The target was Activator of Hsp90 ATPase homologue 1/2-like C-terminal domain-containing protein, from Actinomycetes.

Target sequence: MTDGTLETIDGRPALRFERTLAHSVERVWRAVSVPAELERWFPAAAEWTPATGETFEAYGATGEVIEVDAPHRLAWTFGGERYSFDLTAEGDGCRLIFIHVFGDRAIAAQTAAGWETYFARLEPHLAGGFLSEAEAHGSWDRWEELHERYAERFGVDPTPGRQFLEAQRAGQ

Starting nanobody, numbered sequentially along the chain: EVQLVESGGGLVQPGRSLTLSCAASGFTIGNAVMGWYRQAPGKQRELVAAIGGSSINYADSVKGRFTISRDNAKNSIYLQMNSLRPEDTALYYCAAALIIEYKSYWGQGTQVTVSS

The predicted pose of the binder on its target:
């Protein structure tokens, strides 16, 4: 598992994650594009059949699918931010690249720790299992470890992420 | 765009009550841990009360005097503040910690001043 990196794309902060998966491109494509599959591992399941220009709703906001090249590329916008999956064959498996272009570098570490939590659920799902969100962040202990490591690596102030974690623990 | 708008602050005498309101837009409050925080001059911001799922938590200094509540239909939370003391004087902030984004949002705050 490769740690995420913080990059700059079109003058905006971006997180990049890369995974090598022991599943075909076609199998991984279904996992990242079909709503019933997304529900089992991804933070939001859009009510879509992905097609360029199609809009979708989540959490009271509207997003838009901006690129579909099945089974290799899916890109969309949501909340003024941009997301993409790129899938390529790698032997019998699949190389997955996920990019999230966002607006506030100050939250990069907590955002990265969040994505690590969700990507930890992808391989169990592909294997026919299920890892819950709570299991993936280890009742917040795993998330805390990831957040602190990303804050150090990215050179960002850990205070916003620590405040978020304190709020989450206070509401449990 | 996520927004949190507080209201209900003001100047009150010790022993009196106030109700603060926080209206949220751009997300559904059931998807967040919602909370009230306060910051007195020269002090750090501190948690007052938080509400998530079925759990409610209070700072020790306000237990028994303050009550947080949630109205999902109005996408709002409230803070009922009874038996106010001068030590409760602060700028009160509404906050939302959205688990799906791993991110917190803050309102601009509403001033509560408890003075004789």
């Amino acid at each position: 598992m490769t740690d995420g990196t913080l990059e700059t794309i079109d003058g905006r902060p971006a997180l990049r994650f890369e995974r090598t998966l022991a599943h075909s491109v076609e199998r991984v494509w279904r996992a990242v594009s079909v709503p019933a599959e997304l529900e089992r591992w991804f933070p939001a399941a859009a009510e879509w059949t992905p097609a360029t220009g199609e809009t979708f709703e989540a959490y009271g906001a509207t997003g838009e699918v901006i690129e579909v090249d099945a089974p290799h590329r899916l890109a969309w916008t949501f909340g003024g931010e941009r997301y993409s999956f790129d899938l390529t064959a790698e032997g019998d498996g699949c190389r997955l690249i996920f990019i999230h272009v966002f607006g506030d570098r100050a939250i990069a570490a907590q955002t990265a720790a969040g994505w690590e939590t969700y990507f930890a659920r992808l391989e169990p799902h592909l294997a026919g299992g299920f890892l819950s969100e709570a299991e993936a962040h280890g009742s917040w202990d795993r998330w805390e470890e990831l957040h602190e490591r990303y804050a150090e690596r990215f050179g960002v102030d850990p205070t916003p992420g620590r405040q978020f974690l304190e709020a989450q623990r206070a509401g449990q | 765009e996520v927004q949190l708008v507080e209201s209900g602050g003001g100047l009150v005498q010790p022993g009196r009550s106030l109700t603060l309101s926080c209206a949220a837009s751009g997300f559904t409050i059931g998807n967040a841990v919602m909370g009230w925080y306060r910051q007195a001059p020269g002090k750090q911001r501190e948690l007052v009360a938080a509400i998530g799922g079925s759990s409610i938590n209070y700072a020790d200094s306000v237990k028994g005097r303050f009550t947080i509540s949630r109205d999902n239909a109005k996408n709002s939370i409230y803070l009922q503040m009874n038996s106010l003391r001068p030590e409760d004087t602060a700028l009160y902030y509404c906050a939302a910690a959205l688990i799906i984004e791993y991110k917190s949002y803050w309102g601009q705050g509403t001033q509560v001043t408890v003075s004789s």

All structures and binding outcomes described here were predictions, with no experimental measurements behind them.

The first trial put valine in place of Ala97 and tyrosine in place of Lys103, both in the binder's CDR3, and computed binding went down. Ala97 had rested against target Phe164 and hydrogen-bonded through its backbone to target Gln168, while Lys103 lay on target Ile107. The variant could not be placed reliably, and neither substitution could be blamed separately.

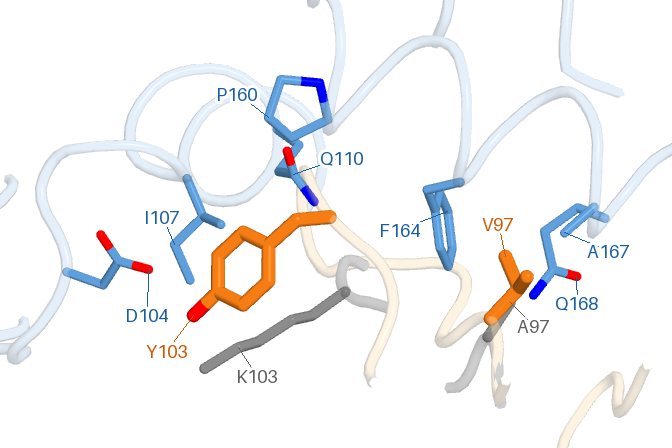
Val97 and Tyr103 overlaid on the earlier pose near target Ile107, Phe164 and Gln168, with old side chains gray, new ones orange and target residues blue. Throughout, dashed lines are the polar contacts of just the one model drawn; the text counts only contacts that most of the models share.

With phenylalanine in place of Lys103 alone, computed binding also went down. No dependable pose showed what became of the contact with target Ile107, but the site may have preferred a flexible, positively charged side chain to a rigid ring.

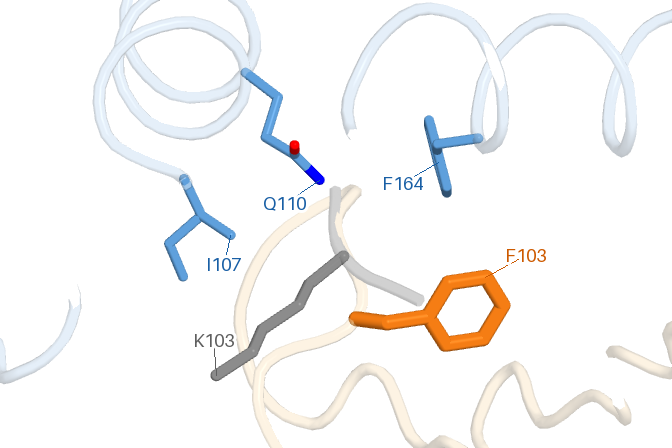
Phenylalanine in place of Lys103, with target Ile107, Gln110 and Phe164.

Proline in place of Tyr102, in CDR3, sent computed binding down in the third trial. The tyrosine had nestled among target Gly114, Tyr118, Trp140, Trp143 and Phe164, its backbone hydrogen-bonded to target Gln110. Proline lacks both an aromatic ring and a backbone amide hydrogen, which plausibly explained why the variant found no clear binding mode.

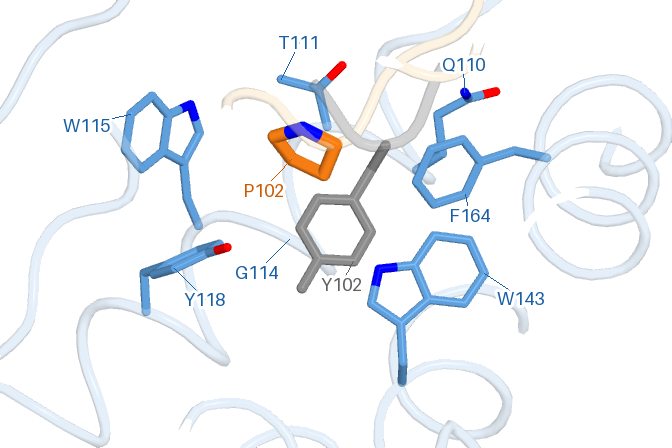
Proline in place of Tyr102, with target Gln110, Gly114, Tyr118 and Trp143.

The fourth trial combined leucine in place of Gly52, in CDR2, with proline in place of Tyr102, and computed binding went down. Gly52 had only grazed target Gly171. The pose was uncertain, and since proline alone had done similar damage, the leucine's effect remained unknown.

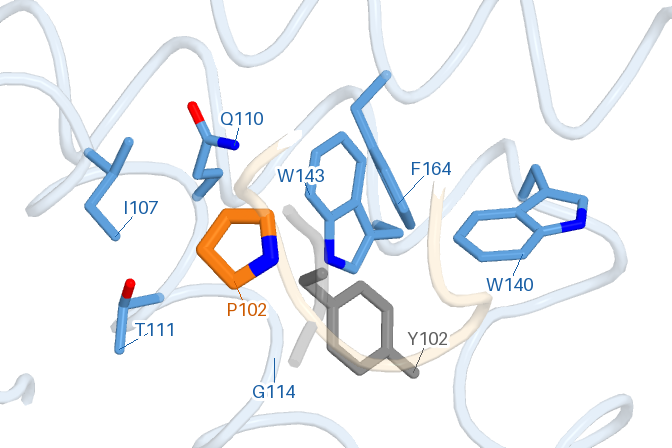
Proline in place of Tyr102, overlaid on the earlier pose near target Gln110, Trp140 and Phe164.

In the fifth trial, with phenylalanine in place of Tyr102, computed binding went up, and this variant replaced the starting design as the incumbent. The residue kept its backbone bond to target Gln110 and its packing against Gly114 and Tyr118, but exchanged target Trp140, Trp143 and Phe164 for Thr111 and Trp115. Removing the polar hydroxyl probably let the ring settle more comfortably into this largely aromatic pocket.

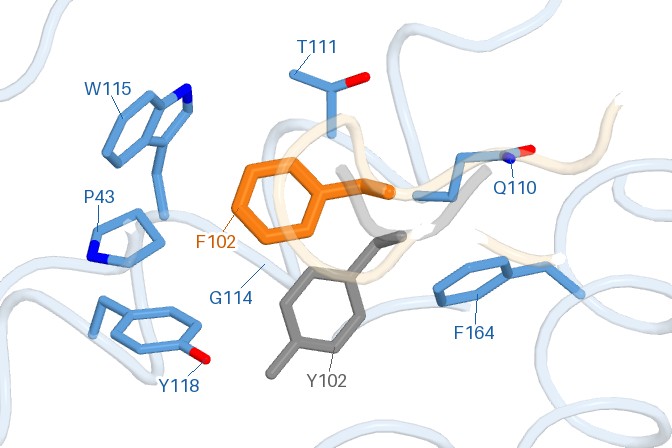
Phenylalanine in place of Tyr102, with target Thr111, Gly114, Trp115 and Tyr118.

Valine in place of Ala50, in CDR2, left computed binding essentially unchanged in the sixth trial. Either side chain lay against target Ala170, so the extra methyl groups found no new partner. The incumbent kept its alanine.

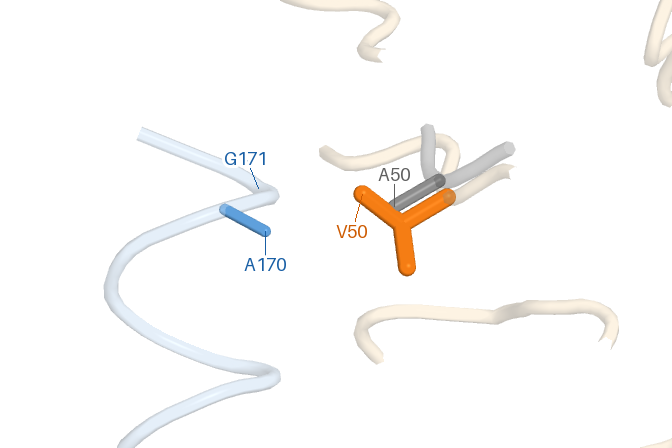
Valine in place of Ala50, with target Ala170 and Gly171.

The seventh trial put threonine in place of Phe27 in CDR1, phenylalanine in place of Ala97 and isoleucine in place of Phe102. Computed binding went down sharply, and no credible pose remained. Phe27 had merely brushed target Tyr59 and Gly60, so crowding near target Phe164 or loss of the pocket's ring seemed likelier causes, though neither was isolated.

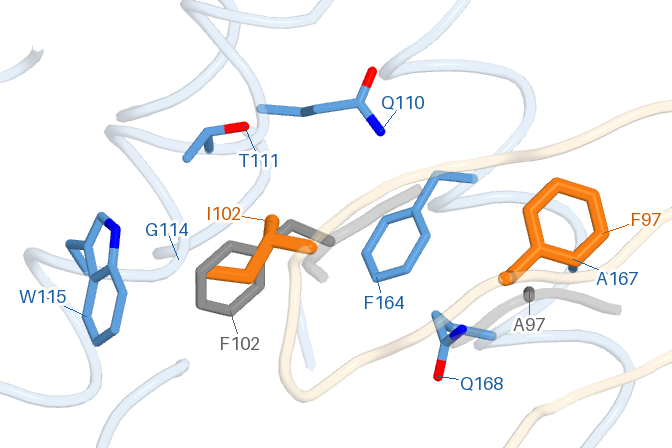
Binder Phe97 and Ile102, with target Gly114, Trp115, Phe164 and Gln168.

With histidine in place of Asn57 in CDR2 and aspartate in place of Phe102, computed binding went down steeply in the eighth trial. Asn57 had hydrogen-bonded to the backbone of target Ala170 and Gln172. The new contacts could not be established, but burying a carboxylate beside target Trp115 and Tyr118 would be expected to be costly.

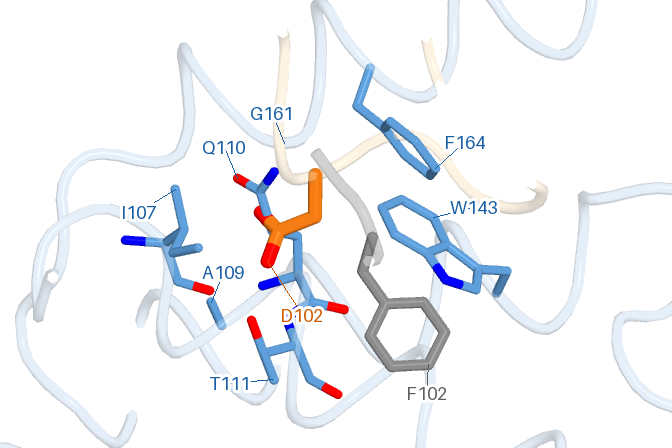
Aspartate in place of Phe102, overlaid on the earlier pose near target Gln110, Thr111 and Trp143.

The ninth trial placed serine in place of Gly26 in CDR1, with tryptophan in place of Leu98 and serine in place of Phe102 in CDR3. Computed binding went down by a wide margin. Gly26 had only skimmed target Gly60 and Ala61, as Leu98 had target Phe164 and Gln168. The complex was poorly defined; possibly Ser102 left the pocket unfilled, or Trp98 lacked room.

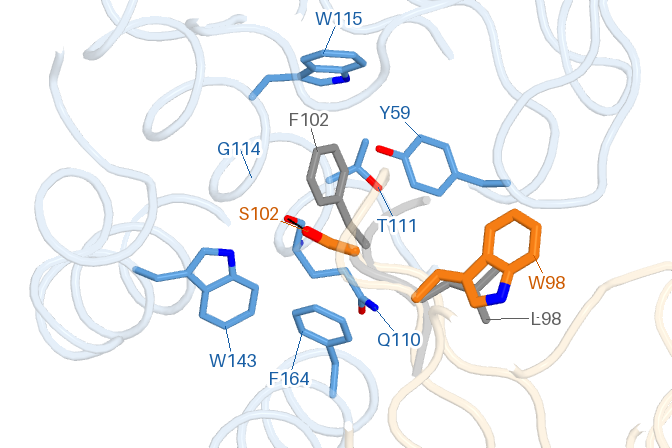
Binder Trp98 and Ser102, with target Tyr59, Gln110, Trp115 and Phe164.

In the tenth trial, CDR2 received tyrosine in place of Gly52, leucine in place of Ser55 and phenylalanine in place of Asn57, and computed binding went down greatly. The original residues had met the target's C-terminal stretch, Ala170 to Gln172. Phenylalanine could not reproduce the asparagine's hydrogen bonds, and the combined bulk may have obstructed this stretch, although no trustworthy pose confirmed it.

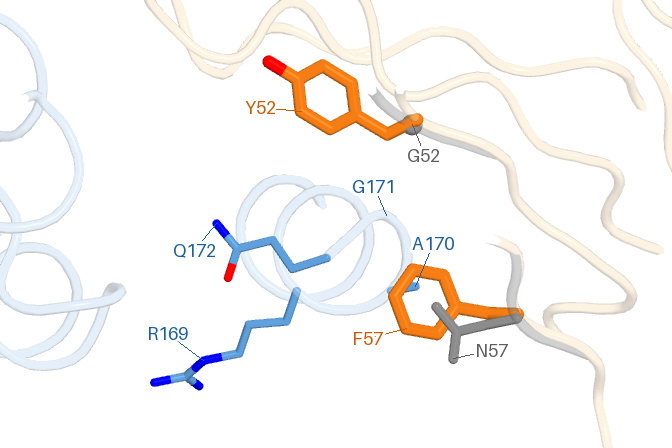
Binder Tyr52 and Phe57, overlaid on the earlier pose near target Ala170, Gly171 and Gln172.

Tyrosine in place of both Thr28 and Asn31 in CDR1, together with proline in place of Phe102, drove computed binding far down in the eleventh trial. Asn31 had leaned on target Tyr59, which Thr28 touched lightly. The variant's placement was unresolved, and the proline, already unfavorable alone, obscured any effect of the tyrosines.

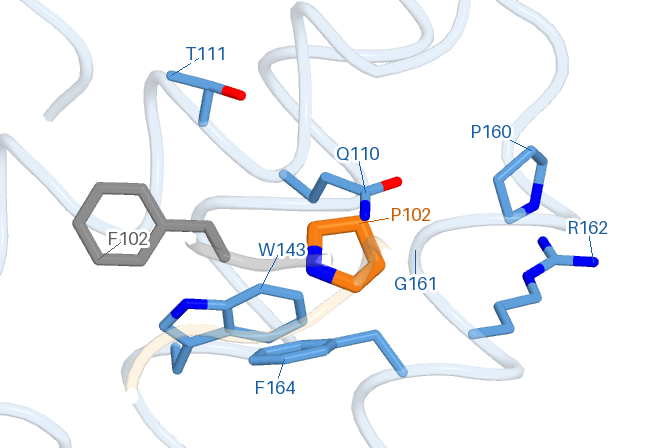
Proline in place of Phe102, overlaid on the earlier pose near target Gln110, Trp143 and Phe164.

The twelfth trial put threonine in place of Asn57 and, in CDR3, aspartate in place of Glu101. Computed binding went up sharply, and both substitutions entered the incumbent. Thr57 still lay against target Ala170 and bonded to its backbone, but lost the bond to target Gln172. Neither acidic residue at position 101 touched the target consistently, while binder Ile99 gained contact with target Gln168. These modest shifts did not explain so large a gain or reveal which substitution produced it.

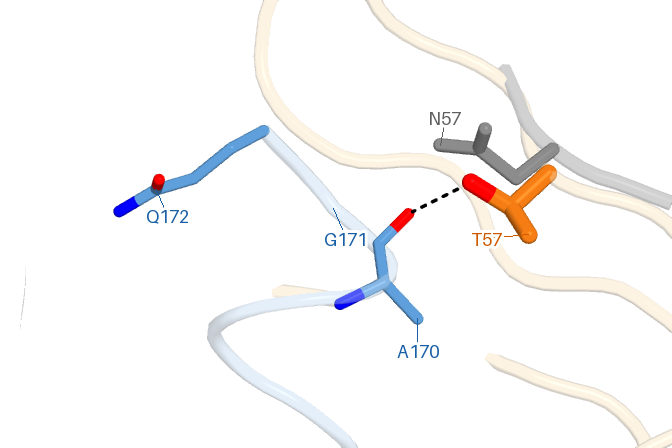
Threonine in place of Asn57, with target Ala170, Gly171 and Gln172.

With phenylalanine in place of Leu98 and proline in place of Phe102, computed binding went down heavily in the thirteenth trial. Leu98 had been peripheral, whereas Phe102 had occupied the pocket formed by target Thr111, Gly114, Trp115 and Tyr118. No convincing complex emerged, most plausibly because that ring was gone.

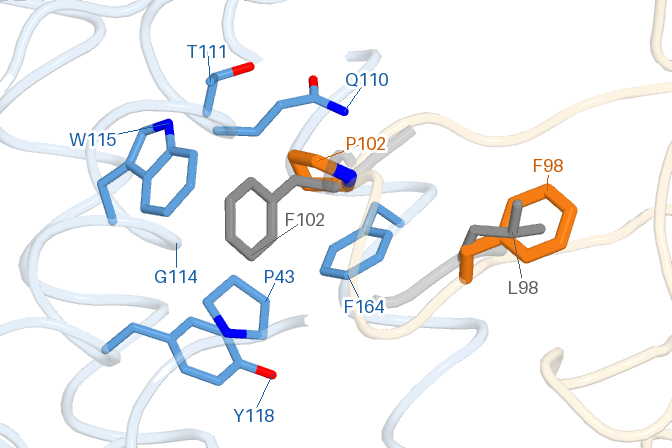
Binder Phe98 and Pro102, with target Thr111, Trp115, Tyr118 and Phe164.

The fourteenth trial altered CDR3 with alanine in place of Ile99, phenylalanine in place of Ile100 and tyrosine in place of Phe102. Computed binding went far down. Ala99 scarcely reached target Tyr118, Trp140 and Gln168, against which the isoleucine had packed. Phe100 kept target Tyr59 and Phe78 but traded Ala44 and Ala58 for Pro43. Meanwhile, target Tyr59 lost its backbone hydrogen bond with binder Thr28 and its contact with binder Asn31. Tyr102 resumed its original contacts and added a hydrogen bond to target Glu133, apparently too little to compensate.

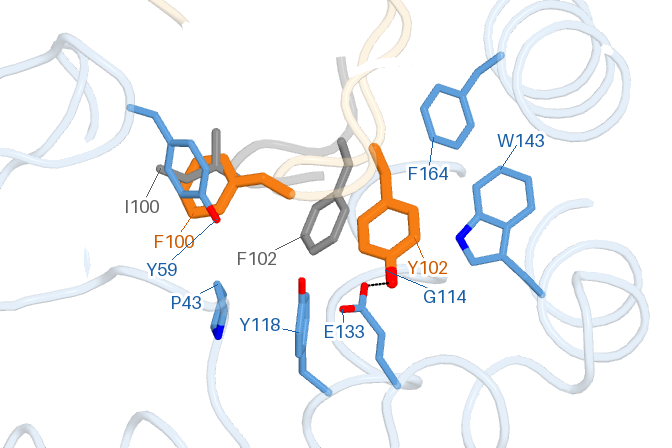
Binder Phe100 and Tyr102, with target Pro43, Tyr59, Tyr118 and Glu133.

Tryptophan in place of Ile100, with tyrosine in place of Phe102, took computed binding down steeply in the fifteenth trial. Trp100 retained target Tyr59 and Phe78 but lost Ala44 and Ala58, and Tyr102 gave up target Thr111 and Trp115 for its original partners. Binder Thr28 lost its bond to target Tyr59, and binder Ile99 its packing against target Tyr118 and Gln168. A large ring at position 100 may have displaced its neighbors, although both trials containing one also restored the less favorable Tyr102.

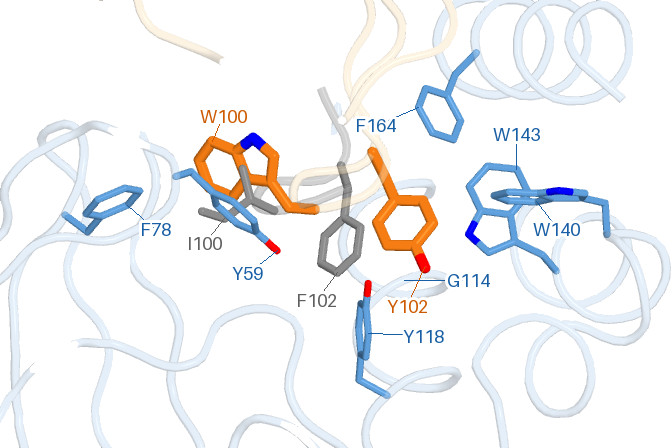
Binder Trp100 and Tyr102, with target Tyr59, Phe78, Tyr118 and Trp140.

The sixteenth trial put tyrosine in place of Ile99, tryptophan in place of Phe102 and arginine in place of Lys103. Computed binding went up, making this variant the incumbent. Trp102 kept all of the phenylalanine's contacts and extended to target Pro43, Trp140, Trp143 and Phe164. Arg103 preserved the lysine's salt bridge with target Glu81 and its contact with target Ile107. Tyr99, however, made only glancing contacts, and binder Thr57 and Ile100 no longer packed against target Ala170 and Phe78, respectively. Fuller occupation of the pocket by the indole may have outweighed these losses, but tryptophan was not tested alone.

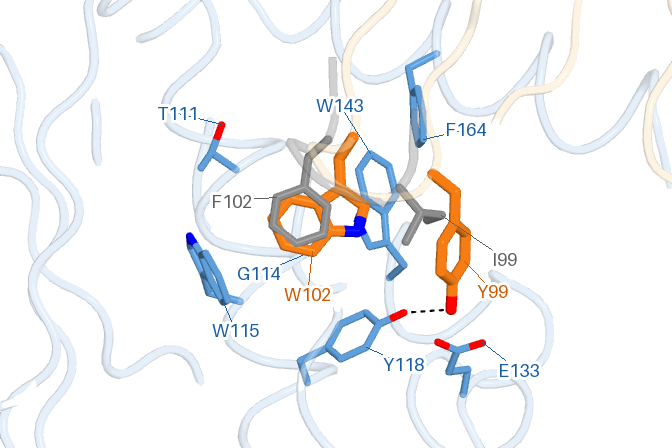
Binder Tyr99 and Trp102, with target Trp115, Tyr118, Glu133, Trp143 and Phe164.

With isoleucine in place of Phe27, asparagine in place of Tyr99 and glutamine in place of Arg103, computed binding went down in the seventeenth trial. Position 27 stayed marginal. Asn99 hydrogen-bonded to target Tyr118 and met target Trp140, and binder Ala97 gained packing against target Gln168. Neutral Gln103 kept target Ile107 but forfeited the salt bridge to Glu81, while binder Trp102 lost target Trp140 and Trp143, and binder Val33 lost target Ala167. The missing charge and looser pocket packing probably outweighed the gains.

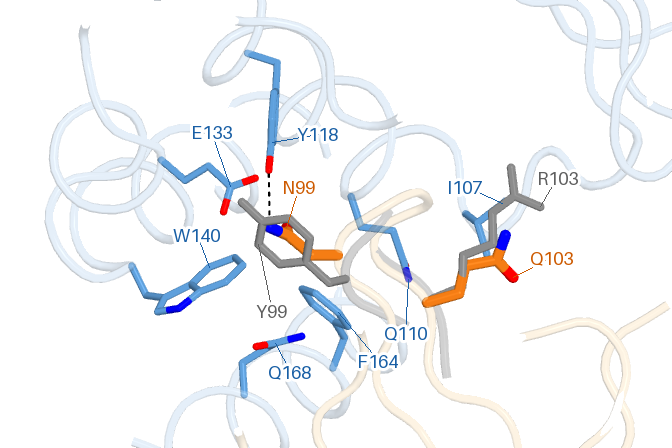
Binder Asn99 and Gln103, with target Ile107, Tyr118, Trp140 and Gln168.

The best design overall came from the sixteenth trial, with computed binding far above that of the start. It carried the substitutions Thr57, Tyr99, Asp101, Trp102 and Arg103.

Final sequence: EVQLVESGGGLVQPGRSLTLSCAASGFTIGNAVMGWYRQAPGKQRELVAAIGGSSITYADSVKGRFTISRDNAKNSIYLQMNSLRPEDTALYYCAAALYIDWRSYWGQGTQVTVSS

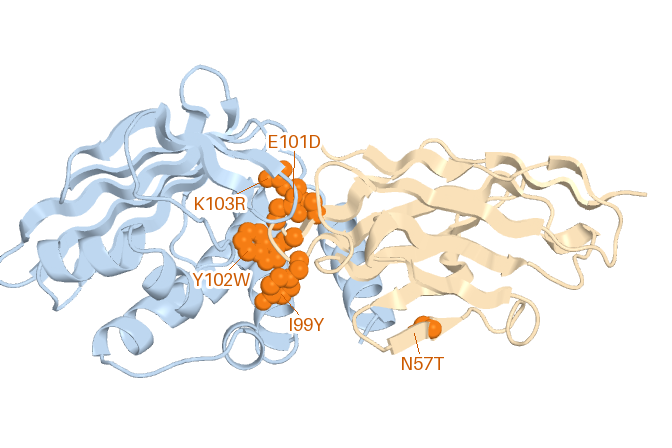
The whole final complex, with the target pale blue, the binder pale orange and side chains that differ from the start as orange spheres.

The predictions favored a large aromatic side chain at binder position 102, filling the pocket around target Gly114, Trp115 and Tyr118 while its backbone bonded to target Gln110. Phenylalanine surpassed tyrosine, and tryptophan reached furthest. They also appeared to favor a positive charge at 103 facing target Glu81, a small residue at 97 against target Phe164, and isoleucine at 100, which joined binder Thr28 and Asn31 around target Tyr59. Binder Val33 and compact CDR2 residues held the target's C-terminal end, and Thr57 was strongly favored when paired with Asp101. Predicted binding suffered with proline at 102 or phenylalanine at 103. On evidence from combined substitutions only, the predictions also argued against other nonaromatic residues at 102, rings at 100 and added bulk across 52, 55 and 57.